The surface this binder covers is made of a helical stretch, several neighboring β-strands and a loop rich in glycine and proline. It is largely nonpolar, with charged side chains around its rim, and belongs to an ABM domain-containing protein from Actinomycetes.

Target sequence: MAYVTLMEFGVDFDTHLKIGETVGDAPVAGLIVHAAGPSEHGVHSLDVWETKEDSTRFFTERMLPALRQLGIEGGPPVNFQEFDLPLVLRG

Starting design, a 69-residue minibinder: MLEPLFEVETLDGIVKVYRRKNKDGKYEYEVYDENGKKVTAEELEEIIKKNPDISPILVLILYYLEKYQ

Predicted complex (target, then binder):
């Protein structure tokens, strides 16, 4: 069982990359796939996690401090979907 | 005007997230419980701490609640 999120937020892709740099390169526990790119409203991302708790911990412990450090003003989420998937195949 | 955005289940009930445009054209968020009580940023942070598997979207909402309170 994997936990998947689809998010779109109102920052441009360069800002998304800066957030990622601020988060840092340490391994992200439980992250299976992160994919992101520009969208009509900013950036959309697909994230696949081993558990929902792993995702929430990452956001709480790493994403939130990075946002606070950068003082991001734009980018509130514009849409969000989450679901549990029983089948994950790695290529 | 408050626009409903999404609802999140927690161990303590459903949390409802709304947004509105302020006078400057920027979005502000408001969060309510099932009984219509407004949830503060401090209360939302406590909800997140109590529910380690709560939707990560609420962590993002917490940032914007704190920033614009």

The binder meets this surface mainly through its second helix and the loop leading into it. All structures here are computed, and every outcome is a prediction drawn from the modeled interface, not a measurement. Each mutant is built on and compared with the reference, the best design so far. Residues belong to the binder unless marked as the target's.

The first mutant combines S55Y, P56T and Y64L. In the reference, loop residue S55 hydrogen-bonds to target E82, and P56, at the start of the second helix, rests against target Y3, S55 and F59. Farther along, Y64 lies on target G75, P76 and P77 and hydrogen-bonds to the backbone of target G74 and G75. The mutant scores far below the reference. It has no reliable modeled pose, so its contacts cannot be read, nor can the loss be assigned to one replacement.

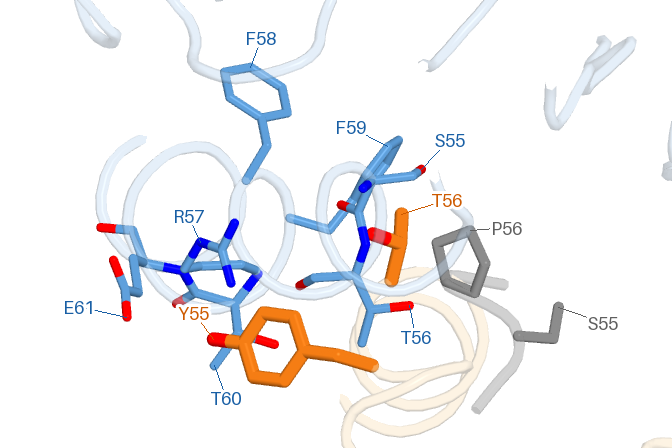
P56T and S55Y laid onto the earlier design's pose near target S55, T56 and F59, with old side chains in gray, new ones in orange and target residues in blue. Throughout, dashed lines are the polar contacts of just the one model drawn; the text follows the consensus of the predictions, so the two can differ.

Next come P56L, L60I and K67R, all in the second helix. Besides the proline, they replace L60, which touches target M7 and F59, and K67, which leans on target E73. Predicted affinity is much lower. L56 now meets target M7, F59 and F80, I60 adds target P77, and R67 finds no lasting partner. The preceding loop loses its backbone hydrogen bond from I54 to target T56, suggesting that the new shapes shift how the helix sits.

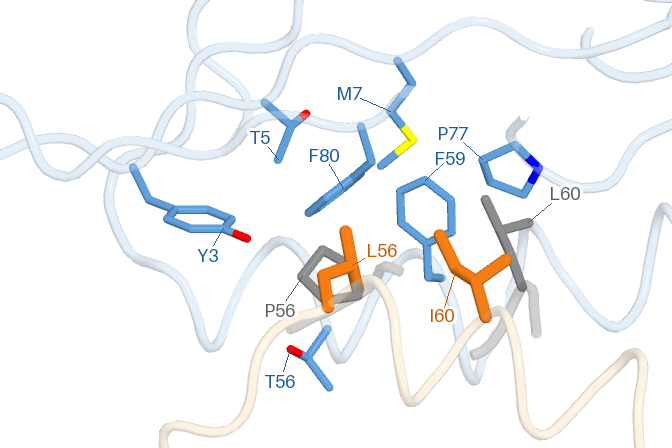
P56L and L60I among target Y3, M7, F59, P77 and F80.

I54V, Y63F and E66L alter that loop residue and two helix positions. Y63 lies against target L64, L67, R68 and I72 and hydrogen-bonds to the backbone of target L67 and I72, while E66 forms a salt bridge with target R68. The combination is expected to reduce affinity. V54 keeps the backbone bond, but F63, lacking a hydroxyl, makes no hydrogen bonds, and L66 loses touch with the target. Y64 also gives up its hydrogen bonds. Any of these polar losses could contribute.

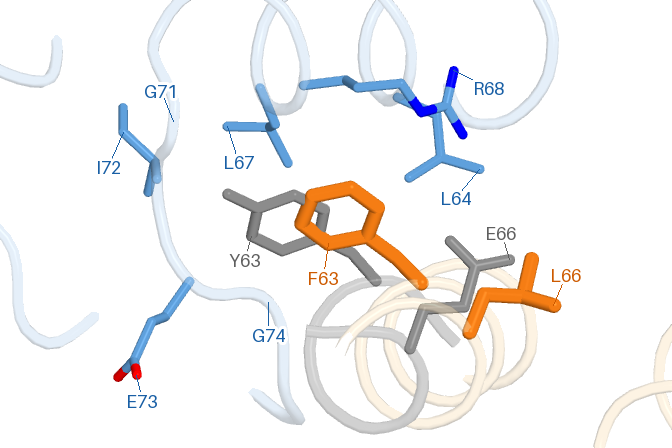
Y63F and E66L beside target L64, L67, R68 and I72.

Another mutant carries G25N, P56F and K67Y. G25, in the third strand, has no regular target contact; P56 sits by target Y3, S55 and F59, and K67 by target E73. This set is predicted to impair binding. N25 stays clear of the target, Y67 still touches target E73, and F56 spreads across target T5, M7, S55, F59 and F80. Yet L60 loses target M7, and Y29 its hydrogen bond to the backbone of target P77. The large ring may gain its contacts at its neighbors' expense, though it is not tested alone.

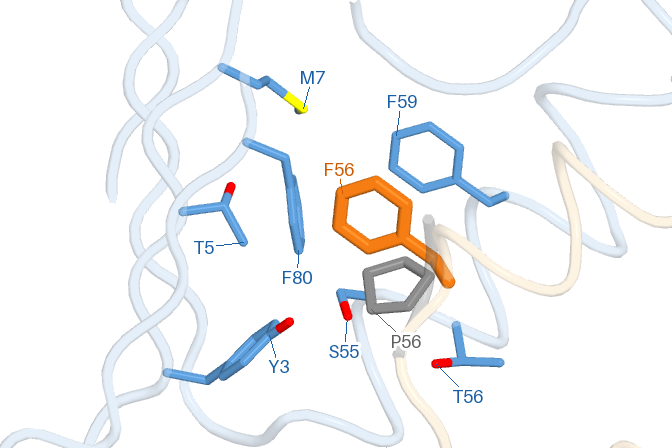
P56F near target Y3, T5, M7, F59 and F80.

Y63Q replaces only the tyrosine that spans target L64, L67, R68 and I72. It scores below the reference. Glutamine still touches target L64 and L67 and hydrogen-bonds to the backbone of target G75, but the original backbone bonds and the packing on target R68 and I72 are gone. Tyrosine probably suits this spot because it offers a broad ring and a hydroxyl at the right distance.

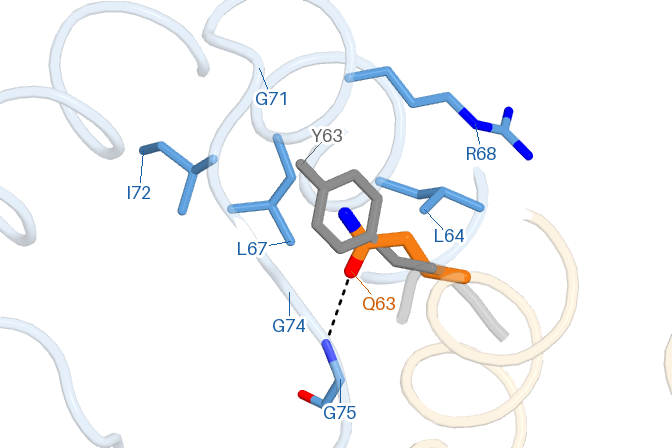
Y63Q with target L64, L67, R68, I72 and G75.

E66F puts an aromatic ring in place of the glutamate paired with target R68. The replacement is predicted to be harmful. F66 makes no persistent target contact, so the likely cost is a salt bridge surrendered with nothing in return.

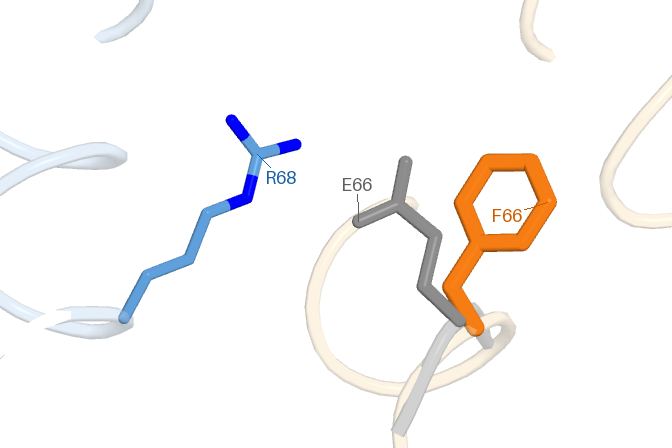
E66F and target R68.

With S55E, the loop serine that hydrogen-bonds to target E82 becomes an acid. Predicted affinity is about the same. E55 forms a salt bridge with target K52 but also sits near the negative charge of target E82, and attraction and repulsion may roughly cancel.

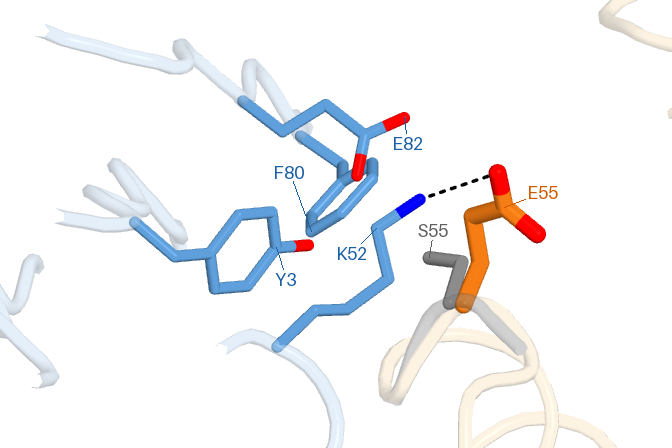
S55E near target K52, F80 and E82.

L5F enlarges a first-strand residue that has no consistent contact with the target. This mutant scores above the reference. F5 grazes target P77 and V78, and R19, in the second strand, gains a hydrogen bond to the backbone of target V78. The ring's own contact is light, so it may act partly by settling the binder's sheet against the target. L5F is carried forward in the new reference.

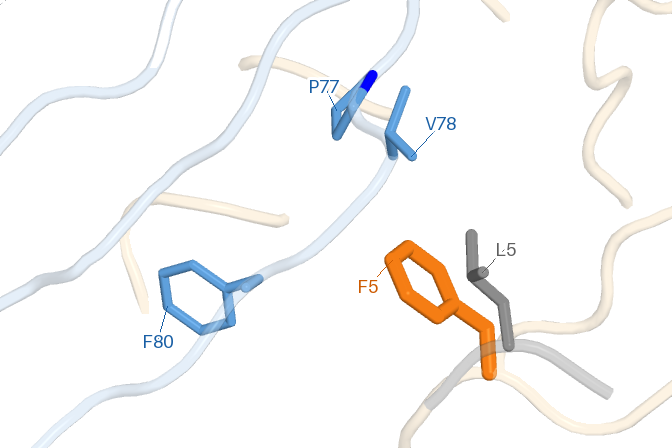
L5F beside target P77, V78 and F80.

K37R exchanges one positive side chain for another in a loop that does not engage the target. It is predicted to be harmless, with no gain either. R37 likewise has no target partner, which probably explains the indifference.

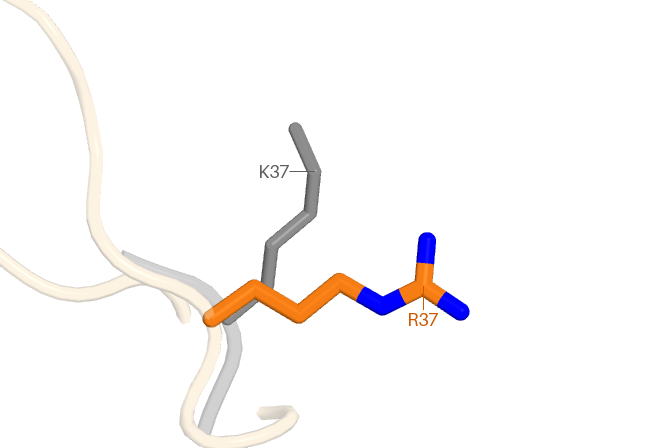
K37R, with no target residue close enough to be drawn.

S55E now returns with F5 present, again replacing the serine bonded to target E82. The mutant scores level with the reference. E55 packs against target K52, F80 and E82 and bridges to the lysine, but like charges still sit together, so the same trade-off seems to apply.

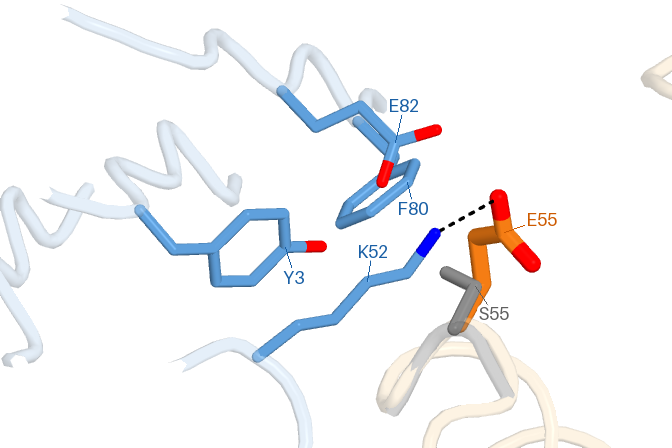
S55E in the L5F background, near target K52, F80 and E82.

I14L moves a side-chain branch in the second strand, at a position without steady target contact. Predicted affinity is essentially unchanged. L14 also stays off the target, consistent with a conservative swap outside the interface.

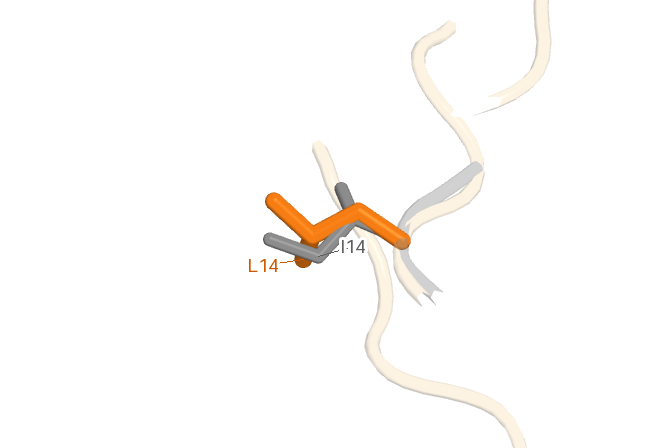
I14L, with no target residue near enough to show.

P56A, V59I and E66D fall along the second helix. They replace the proline against target Y3, S55 and F59, the valine against target F59 and L64, and the glutamate paired with target R68. Together they are expected to reduce affinity sharply, and the model cannot place this mutant with confidence. Losing the proline ring, crowding position 59 and shortening the acid are all plausible causes, but there are no contacts to decide among them.

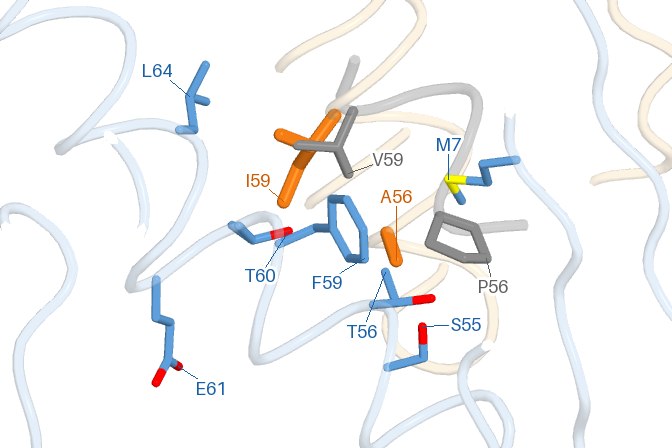
P56A and V59I laid onto the earlier design's pose, near target M7, F59 and L64.

F6H changes the first-strand neighbor of F5, a phenylalanine with no stable target contact in the reference. Predicted affinity is much higher. H6 packs on target F80 and hydrogen-bonds to target E82, while P56 loses its contact with target S55. Histidine is both flat and polar, which likely suits a spot where an aromatic side chain adjoins an acid. F6H joins L5F in the reference.

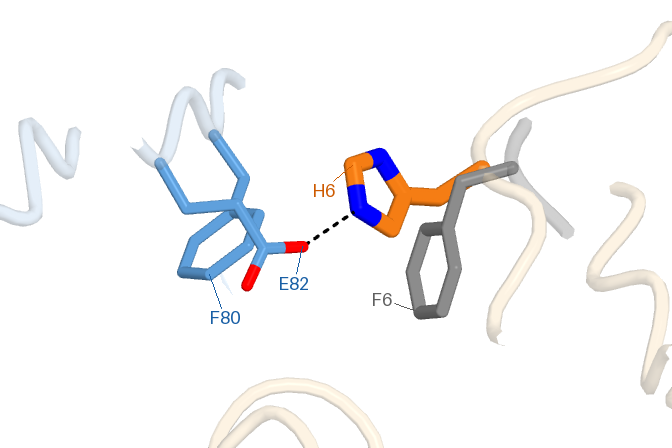
F6H with target F80 and E82.

I57T puts a smaller, more polar side chain where the second helix touches target P77 and F80. The mutant scores below the reference. T57 keeps both partners, but H6 and S55 lose their hydrogen bonds to target E82, and F5 leaves target V78. In this background the cost may come from reduced nonpolar surface or from those neighboring shifts.

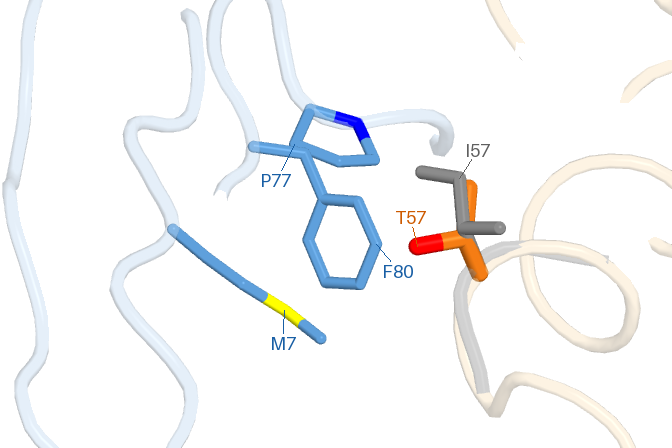
I57T near target M7, P77 and F80.

D53Y, I54Y and Y63H are introduced together. In the loop, D53 touches target E53 and I54 bonds through its backbone to target T56; in the helix, Y63 packs and hydrogen-bonds around target L67 and I72. The mutant is predicted to impair binding severely. Y53 still touches target E53, but Y54 loses the backbone bond and only brushes target K52 and T56. H63 keeps target L64, L67 and R68 without the tyrosine's hydrogen bonds. That echoes the other replacements at 63, although the bulkier loop may share the blame.

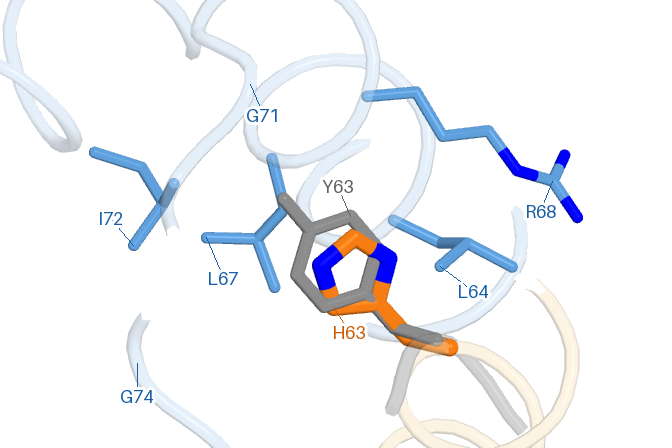
Y63H among target L64, L67, R68 and I72.

The next mutant combines Y27F, D53E and L60V. In the current reference, third-strand Y27 touches target V78, D53 touches target E53, and L60 reaches target M7, F9, F59 and P77. Predicted affinity hardly moves. F27 keeps its partner, the binder's E53 lies near the like charge of target E53, and V60 retains all but target M7. V59 gains target T60 and E45 bridges to target R68, so modest gains and losses may balance.

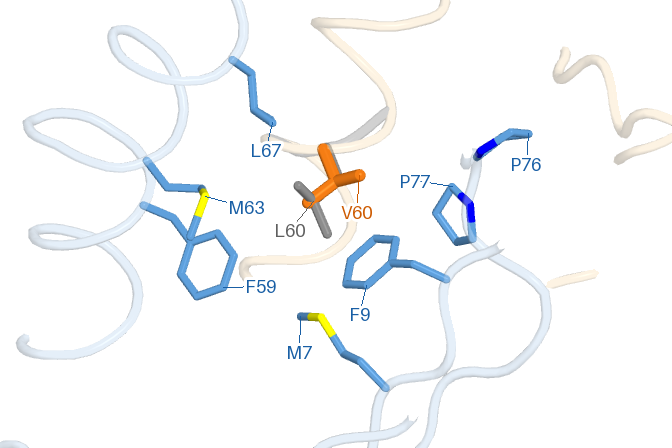
L60V near target M7, F9, F59 and P77.

V8E adds a negative charge to the first strand, where valine has no regular target partner. The mutant scores about the same as the reference. E8 forms a salt bridge with target K52, while H6 loses its hydrogen bond to target E82. One polar contact may simply offset the other, and salt bridges exposed to water often add little.

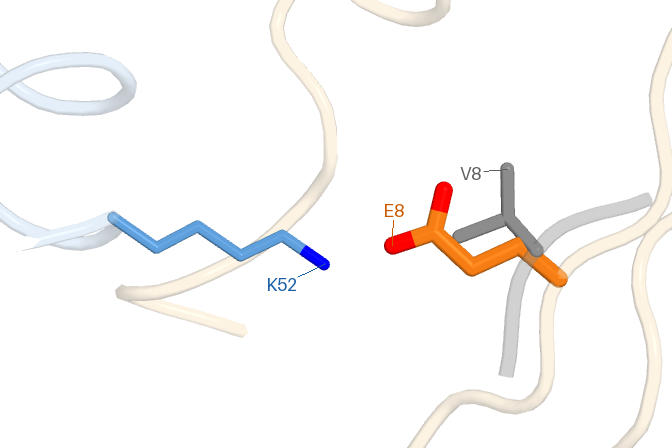
V8E and target K52.

D53H replaces the loop aspartate that rests on target E53. It is expected to reduce affinity, even though it removes an acid from beside another acid. H53 touches the same target residue, and elsewhere Y27 loses target V78. The contacts offer no clear explanation.

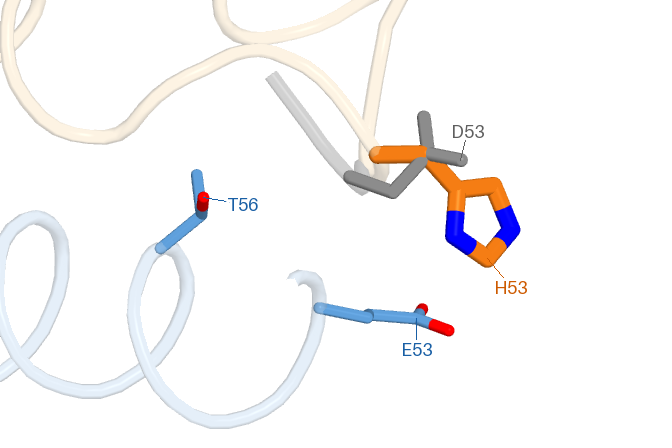
D53H beside target E53 and T56.

V8E and I57T reappear, now with K67L. In the reference, V8 is off the target, I57 touches target P77 and F80, and K67 leans on target E73. The combination is predicted to improve binding. E8 bridges to target K52, T57 keeps its partners, and L67 only skims target I72, E73 and G74. K26 and E45 gain salt bridges to target E73 and R68, respectively, and D53 moves from target E53 to K52, while H6 loses its bond to target E82. Alone, V8E is neutral and I57T unfavorable in the predictions, so the gain may come from K67L or from the replacements acting together. All three are kept.

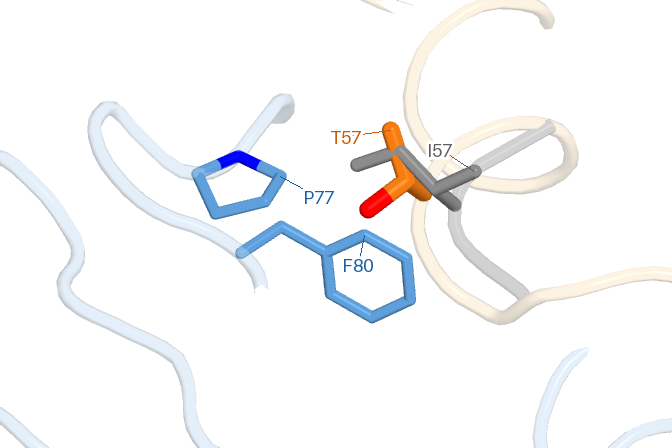
I57T, in the mutant that also carries V8E and K67L, against target P77 and F80.

This mutant is the best design overall. It carries L5F, F6H, V8E, I57T and K67L, has a confidently modeled interface and scores far above the starting design.

Final design: MLEPFHEEETLDGIVKVYRRKNKDGKYEYEVYDENGKKVTAEELEEIIKKNPDISPTLVLILYYLELYQ

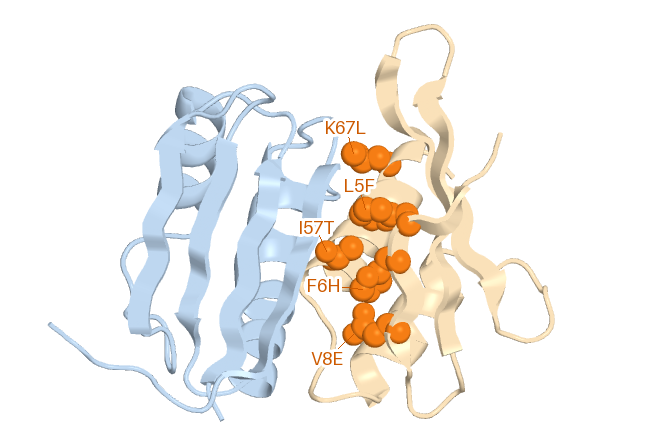
The whole final complex, with the target in pale blue, the binder in pale orange and the side chains that differ from the start as orange spheres.

For this target, the predictions favor a helix that lays compact nonpolar side chains on the patch around target F59: P56, V59 and L60, with valine tolerated at 60 in one combination. Every mutant lacking P56 scores lower, though each has other replacements too. Position 63 favors tyrosine, for its ring against target L64, L67 and R68 and its hydrogen bonds to the target backbone. Position 66 favors glutamate facing target R68. The backbone bond from I54 to target T56 and the packing of Y64 on target P76 also persist in the best design.

The clearest predicted gains come from the first strand: phenylalanine at 5, near target P77 and V78, and histidine at 6, against target F80. The histidine's bond to target E82 is absent from the final model, so it appears dispensable. Complementary charges facing target K52, R68 and E73 fit the rim, but a new salt bridge does not by itself guarantee higher predicted affinity. The predictions argue against removing the tyrosine at 63 or the acid at 66, against rings at 53 and probably 54, and against threonine at 57 without its accompanying replacements. Conservative swaps away from the target, as at 14 and 37, are expected to change little.